# Shaping a nanobody against a DUF2442 protein

The target is a DUF2442 domain-containing protein from Mycobacteriaceae.

Target sequence: MDLTGVRWEAVAEVSLRTTARGPVEEDVFFVFTYDDGTRIAIGLGDSDQLLPRLQALPGFDNEAFIRAMATSEEGSSVLWRR

Starting nanobody, numbered sequentially: QVQLQESGGGLVQAGGSLRLSCAASGYDGVIMFTAWYRQAPGKEREFVAAIFMGGFEAYADSVKGRFTISRDNAKNTVYLQMNSLKPEDTAVYYCAAFALEGGHFEAYWGQGTQVTVSS

In silico complex, binder last:
């Protein structure tokens, strides 16, 4: 499944946002910040191919992702920066 | 509902080896990754190692080169091979499975297995 909403070549930063909204709503989002400062958000559950694609980025911070997922606190963590 | 059973803990001399197992059952969703954490008395729980559904492995710096995580999909079991053990590796080791269910994230934890490394 294509992730057609993401212009990968223009992405400057990827962060993870966790919220305390469960179980009815999405509670984990990847936030993509483009070079021009615009941002889009894609829920972790929106595509099972999203995380593998992010892990292919050179320098993607898997440990930061794992730490964020192990807590129940809402917050934001930078996972990748070009 | 995911259920996790850890095993393989015990007492071992420094320099020795142990293999921990985390057997998973009862899940219908997608397990994104399985991780090992450890907690020593009076300390915060810390990440040890993780294996992702795509096979990617991640390790804490303190265990790189000594610990290896692996998965046997036929047995729904994740392993942590611990070599060159040190007294500072003494802790309760927890297995955790991190899954997506209905568009939200769920974490499932085992009850833990004690590892004690004597000098």
């Amino acid at each position: 499944m294509d992730l057609t909403g993401v212009r990968w070549e223009a992405v400057a930063e990827v962060s993870l946002r966790t919220t305390a909204r469960g179980p009815v709503e999405e509670d984990v989002f990847f936030v993509f910040t483009y070079d021009d400062g615009t941002r889009i958000a894609i829920g972790l559950g929106d595509s099972d191919q999203l995380l593998p694609r992010l892990q292919a980025l050179p320098g993607f911070d898997n440990e930061a992702f794992i730490r964020a997922m192990a807590t129940s606190e809402e917050g934001s963590s930078v996972l990748w920066r070009r | 509902q995911v259920q996790l059973q850890e095993s393989g803990g015990g007492l071992v001399q420094a320099g020795g080896s142990l293999r921990l197992s985390c057997a998973a059952s009862g899940y219908d969703g997608v397990i994104m990754f399985t991780a090992w954490y450890r907690q020593a008395p009076g300390k915060e729980r810390e990440f040890v190692a993780a294996i992702f559904m795509g096979g990617f492995e991640a390790y804490a710096d303190s265990v790189k080169g000594r610990f290896t995580i692996s998965r046997d999909n036929a047995k729904n079991t994740v392993y942590l091979q611990m070599n060159s053990l040190k007294p500072e590796d003494t802790a309760v080791y927890y297995c955790a499975a991190f899954a997506l269910e209905g568009g939200h994230f769920e974490a499932y934890w085992g009850q833990g297995t004690q590892v004690t490394v004597s000098s």

All structures and binding effects here are computed predictions, not measurements.

## The surface facing the target's helices

The first variant combines F52V and G103T. In the binder's CDR2, Phe52 rests against target Leu51, Gln55, Phe65 and Ile66, while Gly103 in CDR3 grazes target Glu26 and Asp27. The calculation strongly disfavors the pair and finds no reliable binding pose. Valine may be too small for this mostly hydrophobic patch, though either replacement could be responsible.

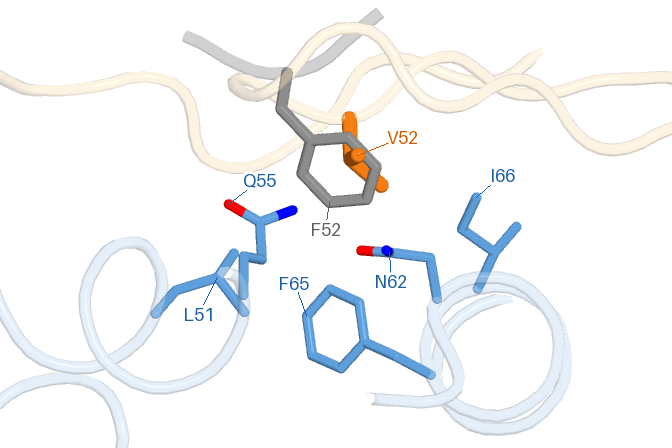
F52V beside target Leu51, Phe65 and Ile66, with the old side chain gray, the new one orange and target residues blue. The close-ups each come from a single predicted structure, whose polar contacts are dashed; only those that persist from model to model count as bonds in the text.

F56S replaces a CDR2 ring that lies against target Asn62. This variant is disfavored, and the nanobody cannot be placed with confidence. Small, polar serine probably offers too little packing surface.

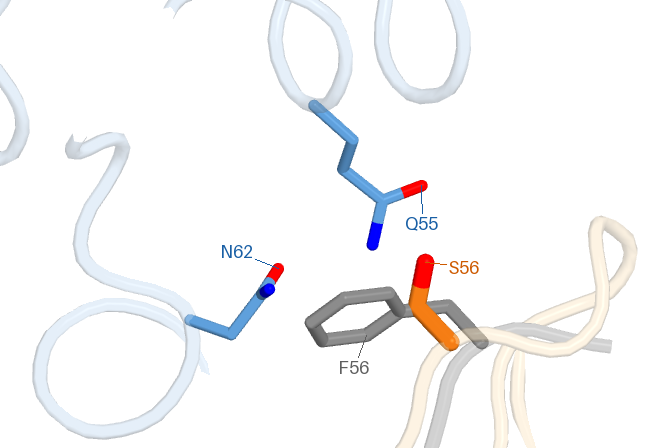
F56S near target Gln55 and Asn62.

In CDR3, F98Y adds a hydroxyl to a ring touching target Met69 and Ala70. The calculation disfavors it. Tyr98 keeps only the methionine contact, and binder Phe33 loses target Ile66, suggesting that the hydroxyl disturbs a close nonpolar fit.

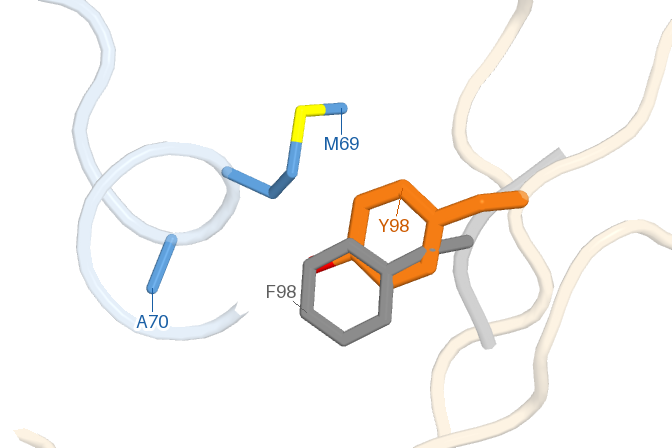
F98Y beside target Met69 and Ala70.

A58V enlarges a CDR2 alanine that only just reaches target Asn62 and Ile66. It is favored and becomes the baseline. Val58 packs against both residues, plausibly filling space that alanine leaves open. Elsewhere, binder Met32 gains target Leu44 and binder His104 hydrogen-bonds to target Asp27, while binder Ala50 loses target Ile66.

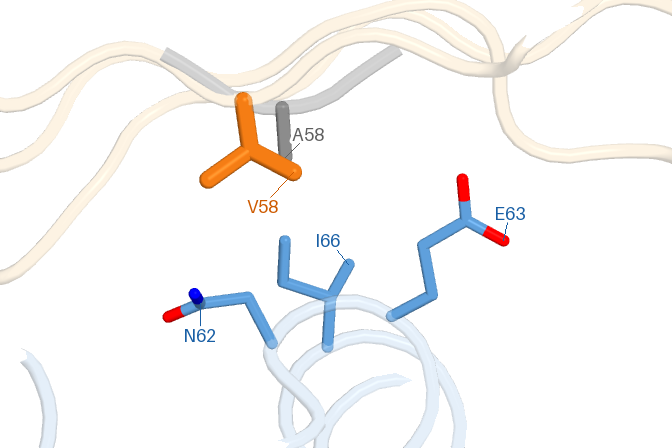
A58V among target Asn62, Glu63 and Ile66.

## Aromatic and aliphatic side chains across the CDRs

G102W and F105W put two tryptophans into CDR3. Gly102 has no lasting target contact, whereas Phe105 touches target Val28, Leu44 and Met69 and hydrogen-bonds through its backbone to target Asp27. The calculation is indifferent, so the baseline stays. Trp102 finds no steady partner. Trp105 gains a hydrogen bond to the backbone of target Met69 but loses the Leu44 and Asp27 contacts, perhaps an even trade.

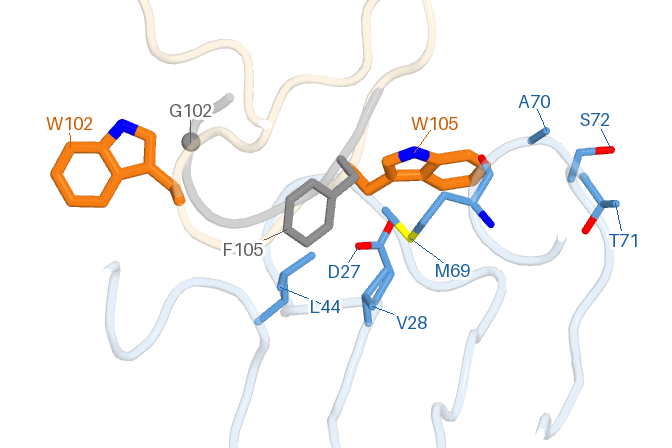
F105W and G102W, shown with target Asp27, Val28, Leu44 and Met69.

Next come M32I and F56I. Met32 in CDR1 contacts target Leu44, and binder Phe56 now contacts target Gln55 and Asn62. Favored by the calculation, both replacements join the baseline. Ile32 meets target Phe65 and Ile56 keeps target Gln55. Neighbors adjust too: binder Phe52 picks up target Asn62, which binder Val58 exchanges for target Glu63. Compact hydrophobic side chains may seat better against the helices, but neither replacement can be credited alone.

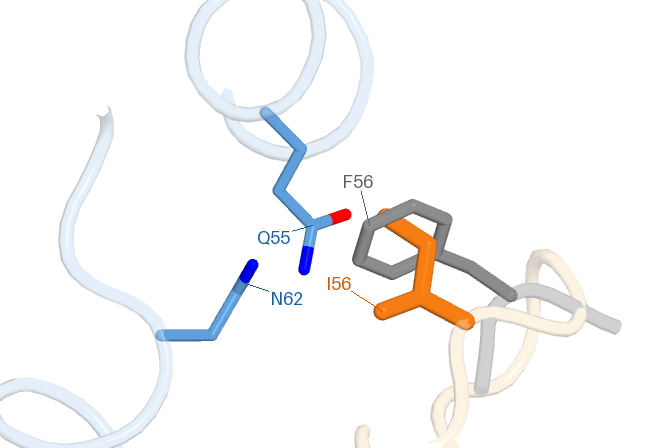
F56I next to target Gln55 and Asn62.

I32H exchanges the binder isoleucine resting on target Phe65 for histidine. The result is strongly disfavored. His32 contacts target Leu51 instead, and binder Phe105 gains target Leu44. A likely cost is moving a polar ring out of water and into nonpolar surroundings.

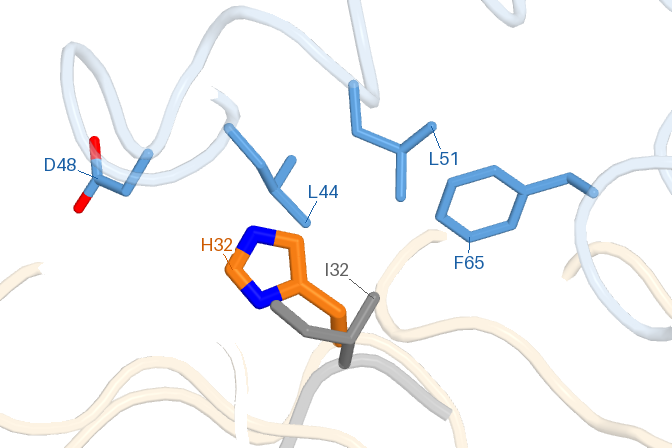
I32H among target Leu44, Asp48, Leu51 and Phe65.

F52W enlarges the binder ring that sits against target Leu51, Asn62, Phe65 and Ile66. The calculation strongly disfavors it, and no dependable pose emerges. Tryptophan is also aromatic, so this site seems to select for size and shape as well as chemistry.

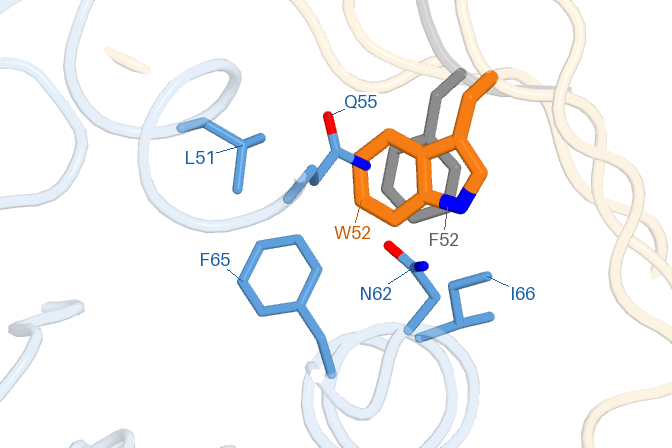
F52W facing target Leu51, Asn62, Phe65 and Ile66.

## CDR3 and the target's acidic loop

H104R and F105R introduce adjacent arginines. Binder His104 only brushes target Arg21, Glu25, Glu26 and Asp27. Binder Phe105 lies against target Val28 and Met69, with a backbone hydrogen bond to target Glu26. The pair is favored and is carried forward.

Arg104 packs along target Arg21, Glu25 and Asp27 and hydrogen-bonds to the backbones of target Gly22 and Glu25, despite the nearby positive charge of Arg21. Arg105 retains the old ring's packing partners, adds target Thr18, forms a salt bridge with target Asp27 and hydrogen-bonds to the backbones of target Ala68 and Thr71. Binder Gly103 also gains a backbone bond with target Asp27, and binder Glu106 a salt bridge with target Arg21. Arginine plausibly suits this region because its long stem can pack while its tip reaches acidic groups and backbone oxygens.

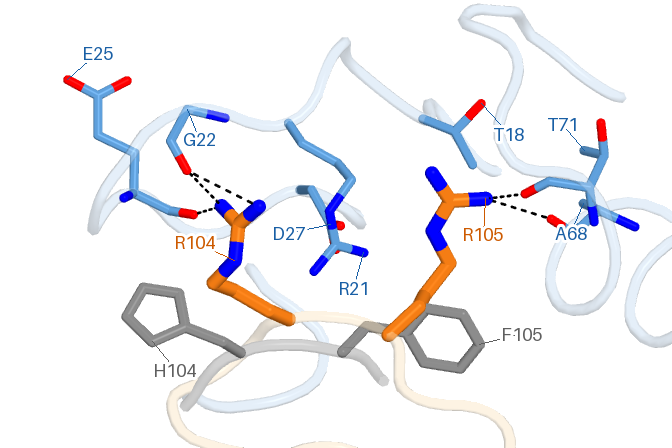
F105R and H104R with target Arg21, Glu25, Asp27, Ala68 and Thr71.

I56Y and G103R alter the binder isoleucine touching target Gln55 and the glycine bonded to the backbone of target Asp27. The calculation disfavors this combination. Tyr56 adds a hydrogen bond to target Asn62 and Arg103 a salt bridge with target Glu26, but binder Phe52, Val58 and Arg104 each lose a previous partner. The new polar contacts may come at the expense of the existing fit.

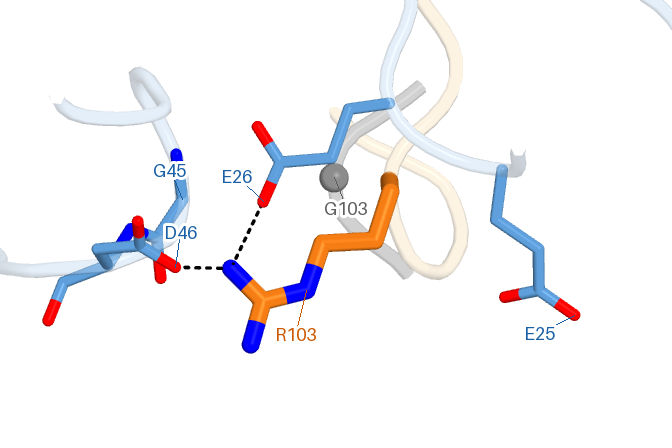
G103R near target Glu25, Glu26, Gly45 and Asp46.

## The center of the interface and its edges

F33E puts an acid in place of the CDR1 ring that spans target Phe65, Ile66 and Met69. It is strongly disfavored. Glu33 hardly reaches those residues, and binder Val58 and Arg104 lose contacts too. The probable cause is lost packing, compounded by a charge facing a hydrophobic surface.

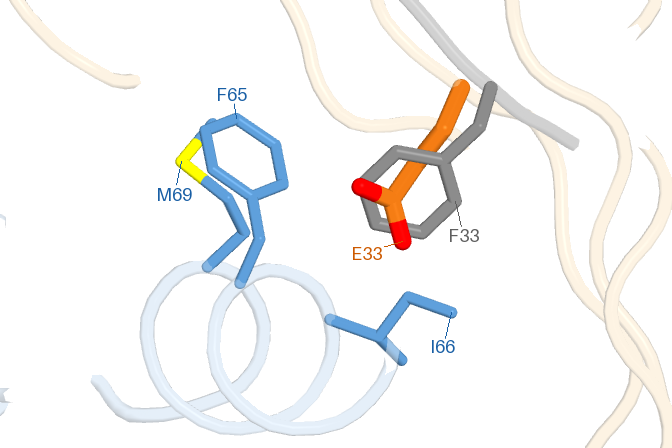
F33E opposite target Phe65, Ile66 and Met69.

E57L in CDR2 and E101I in CDR3 replace glutamates with no consistent target contact. The variant is neither favored nor disfavored, and is not kept. Neither new side chain engages the target, which probably explains why the added hydrophobicity achieves nothing.

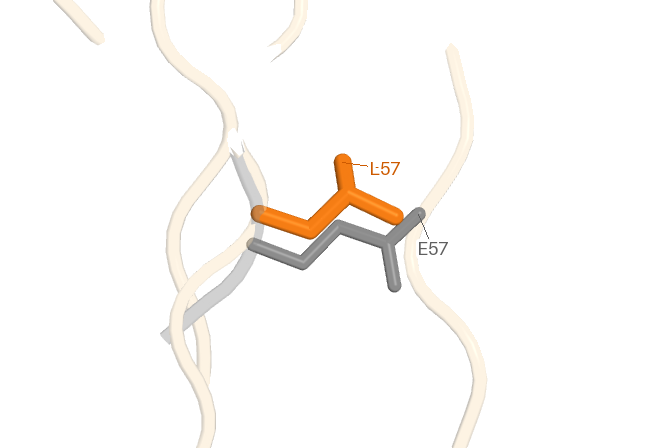
E57L, with no target residue close enough to be drawn.

F52S and G103L change the binder ring on target Leu51, Asn62, Phe65 and Ile66, along with the glycine bonded to target Asp27. The calculation strongly disfavors them. Ser52 merely grazes target Gln55, while Leu103 touches target Glu26 and Gly45 but loses the backbone bond. Removing the ring is a plausible cause, although the two effects are not separated.

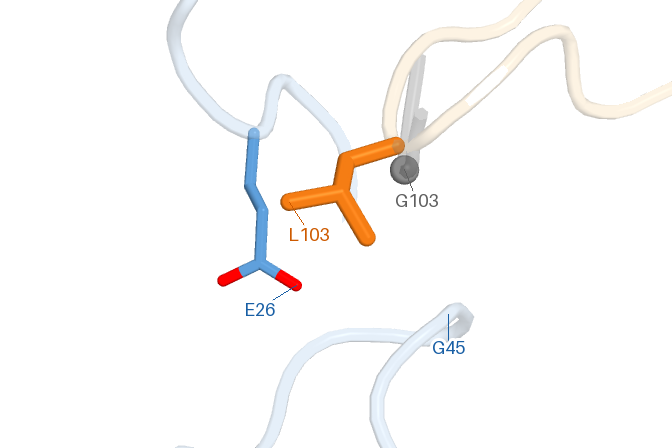
G103L beside target Glu26 and Gly45.

Y59K accompanies R104H. Tyr59 in CDR2 lightly touches target Glu63, and binder Arg104 contacts target Arg21, Gly22, Glu25 and Asp27. The outcome is essentially unchanged, and the baseline stands. Lys59 remains peripheral. His104 packs against target Gly22, Pro23 and Asp27, hydrogen-bonding to the last, while binder Glu106 loses its salt bridge. This hints that Arg105 is the more important binder arginine, unless Y59K masks a loss.

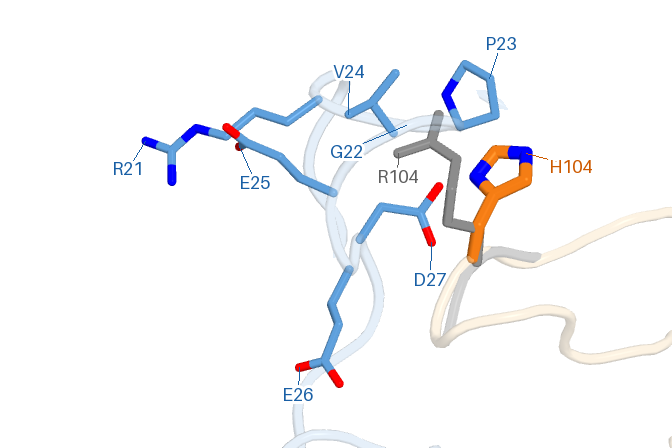
R104H along the target stretch from Arg21 to Asp27.

F52R brings a positive charge to the binder position contacting target Leu51, Asn62, Phe65 and Ile66. Strongly disfavored, the variant yields no convincing pose. This largely nonpolar patch presumably cannot compensate for burying arginine's charged tip.

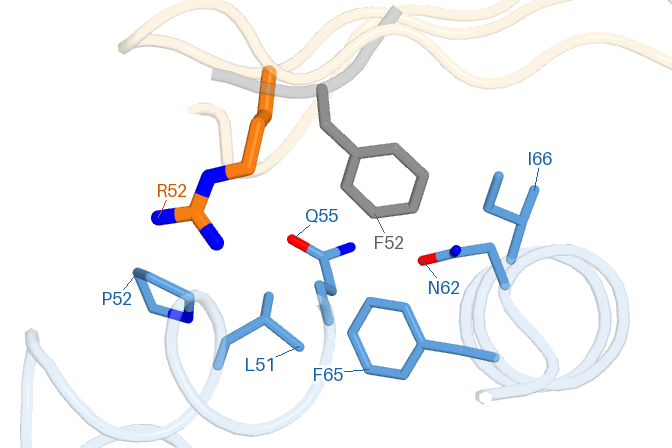
F52R near target Leu51, Gln55, Phe65 and Ile66.

I32F and F98L replace binder residues touching, respectively, target Phe65 and target Met69 and Ala70. The calculation disfavors the pair. Yet Phe32 reaches target Leu44, Leu51, Phe65 and Met69, and Leu98 keeps both partners, so the contacts do not explain the result.

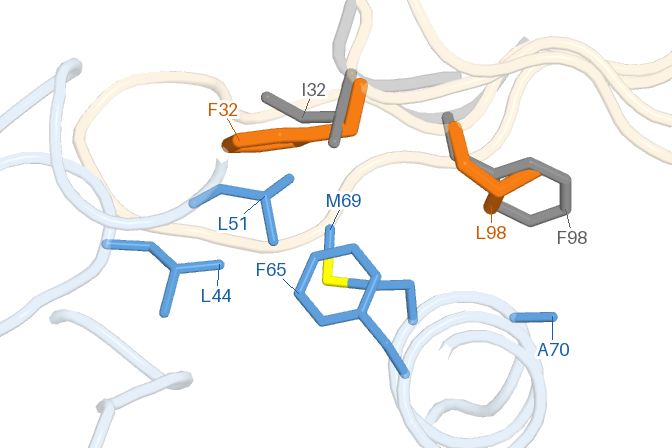
I32F and F98L with target Leu44, Leu51, Phe65, Met69 and Ala70.

F33L and G103A modify the binder ring on target Phe65, Ile66 and Met69 and the glycine bonded to target Asp27. This variant is disfavored. Leu33 no longer reaches the methionine. Ala103 keeps the backbone bond and touches target Glu26, but both neighboring binder arginines lose contacts. Reduced hydrophobic coverage, a shifted CDR3 or both could be responsible.

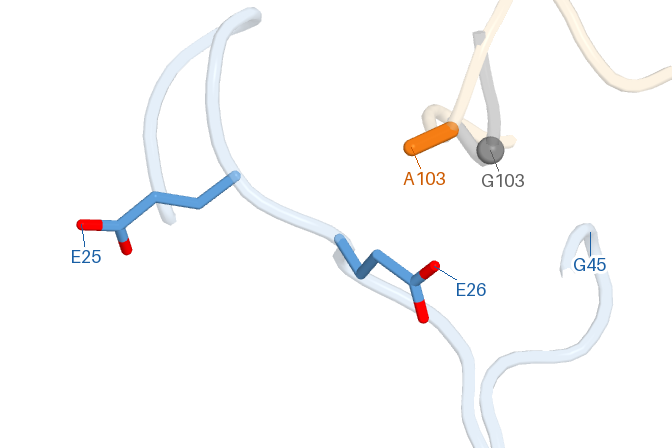
G103A near target Glu25, Glu26 and Gly45.

## The whole interface

The best design carries M32I, F56I, A58V, H104R and F105R, and the calculation strongly favors it over the starting nanobody.

Final sequence: QVQLQESGGGLVQAGGSLRLSCAASGYDGVIIFTAWYRQAPGKEREFVAAIFMGGIEVYADSVKGRFTISRDNAKNTVYLQMNSLKPEDTAVYYCAAFALEGGRREAYWGQGTQVTVSS

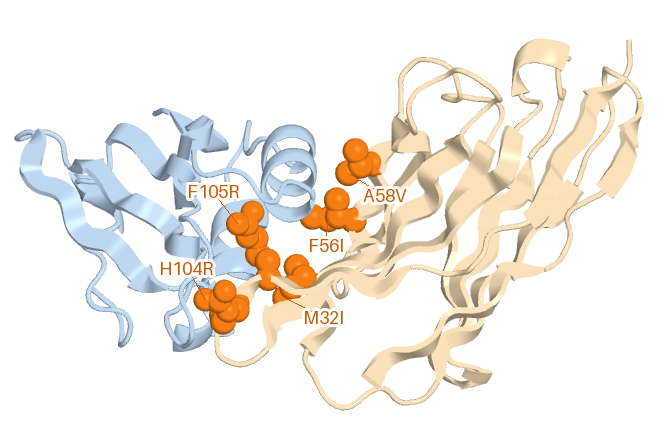
The final complex, with the target pale blue, the binder pale orange and side chains that differ from the start as orange spheres.

The predictions favor a binder that covers target Phe65, Ile66 and Met69 with closely fitted hydrophobic side chains. Binder Phe33, Phe52 and Phe98 form this core, supported by framework Phe47. Every variant replacing one of the three is disfavored, and at position 52 always strongly. Around them, the preferred combination is compact and nonpolar: valine at 58 and isoleucines at 32 and 56.

At the target's acidic loop, the predictions favor binder Arg105, which combines packing with a salt bridge to target Asp27, while position 104 appears to accept arginine or histidine. Glycine is the safest choice at binder position 103, though it is never replaced alone.

The calculations argue against charged or polar groups in the hydrophobic core, a larger ring at binder position 52 and a small polar residue at 56. Added bulk where the binder does not meet the target brings no predicted benefit, and extra contacts alone do not ensure stronger predicted binding.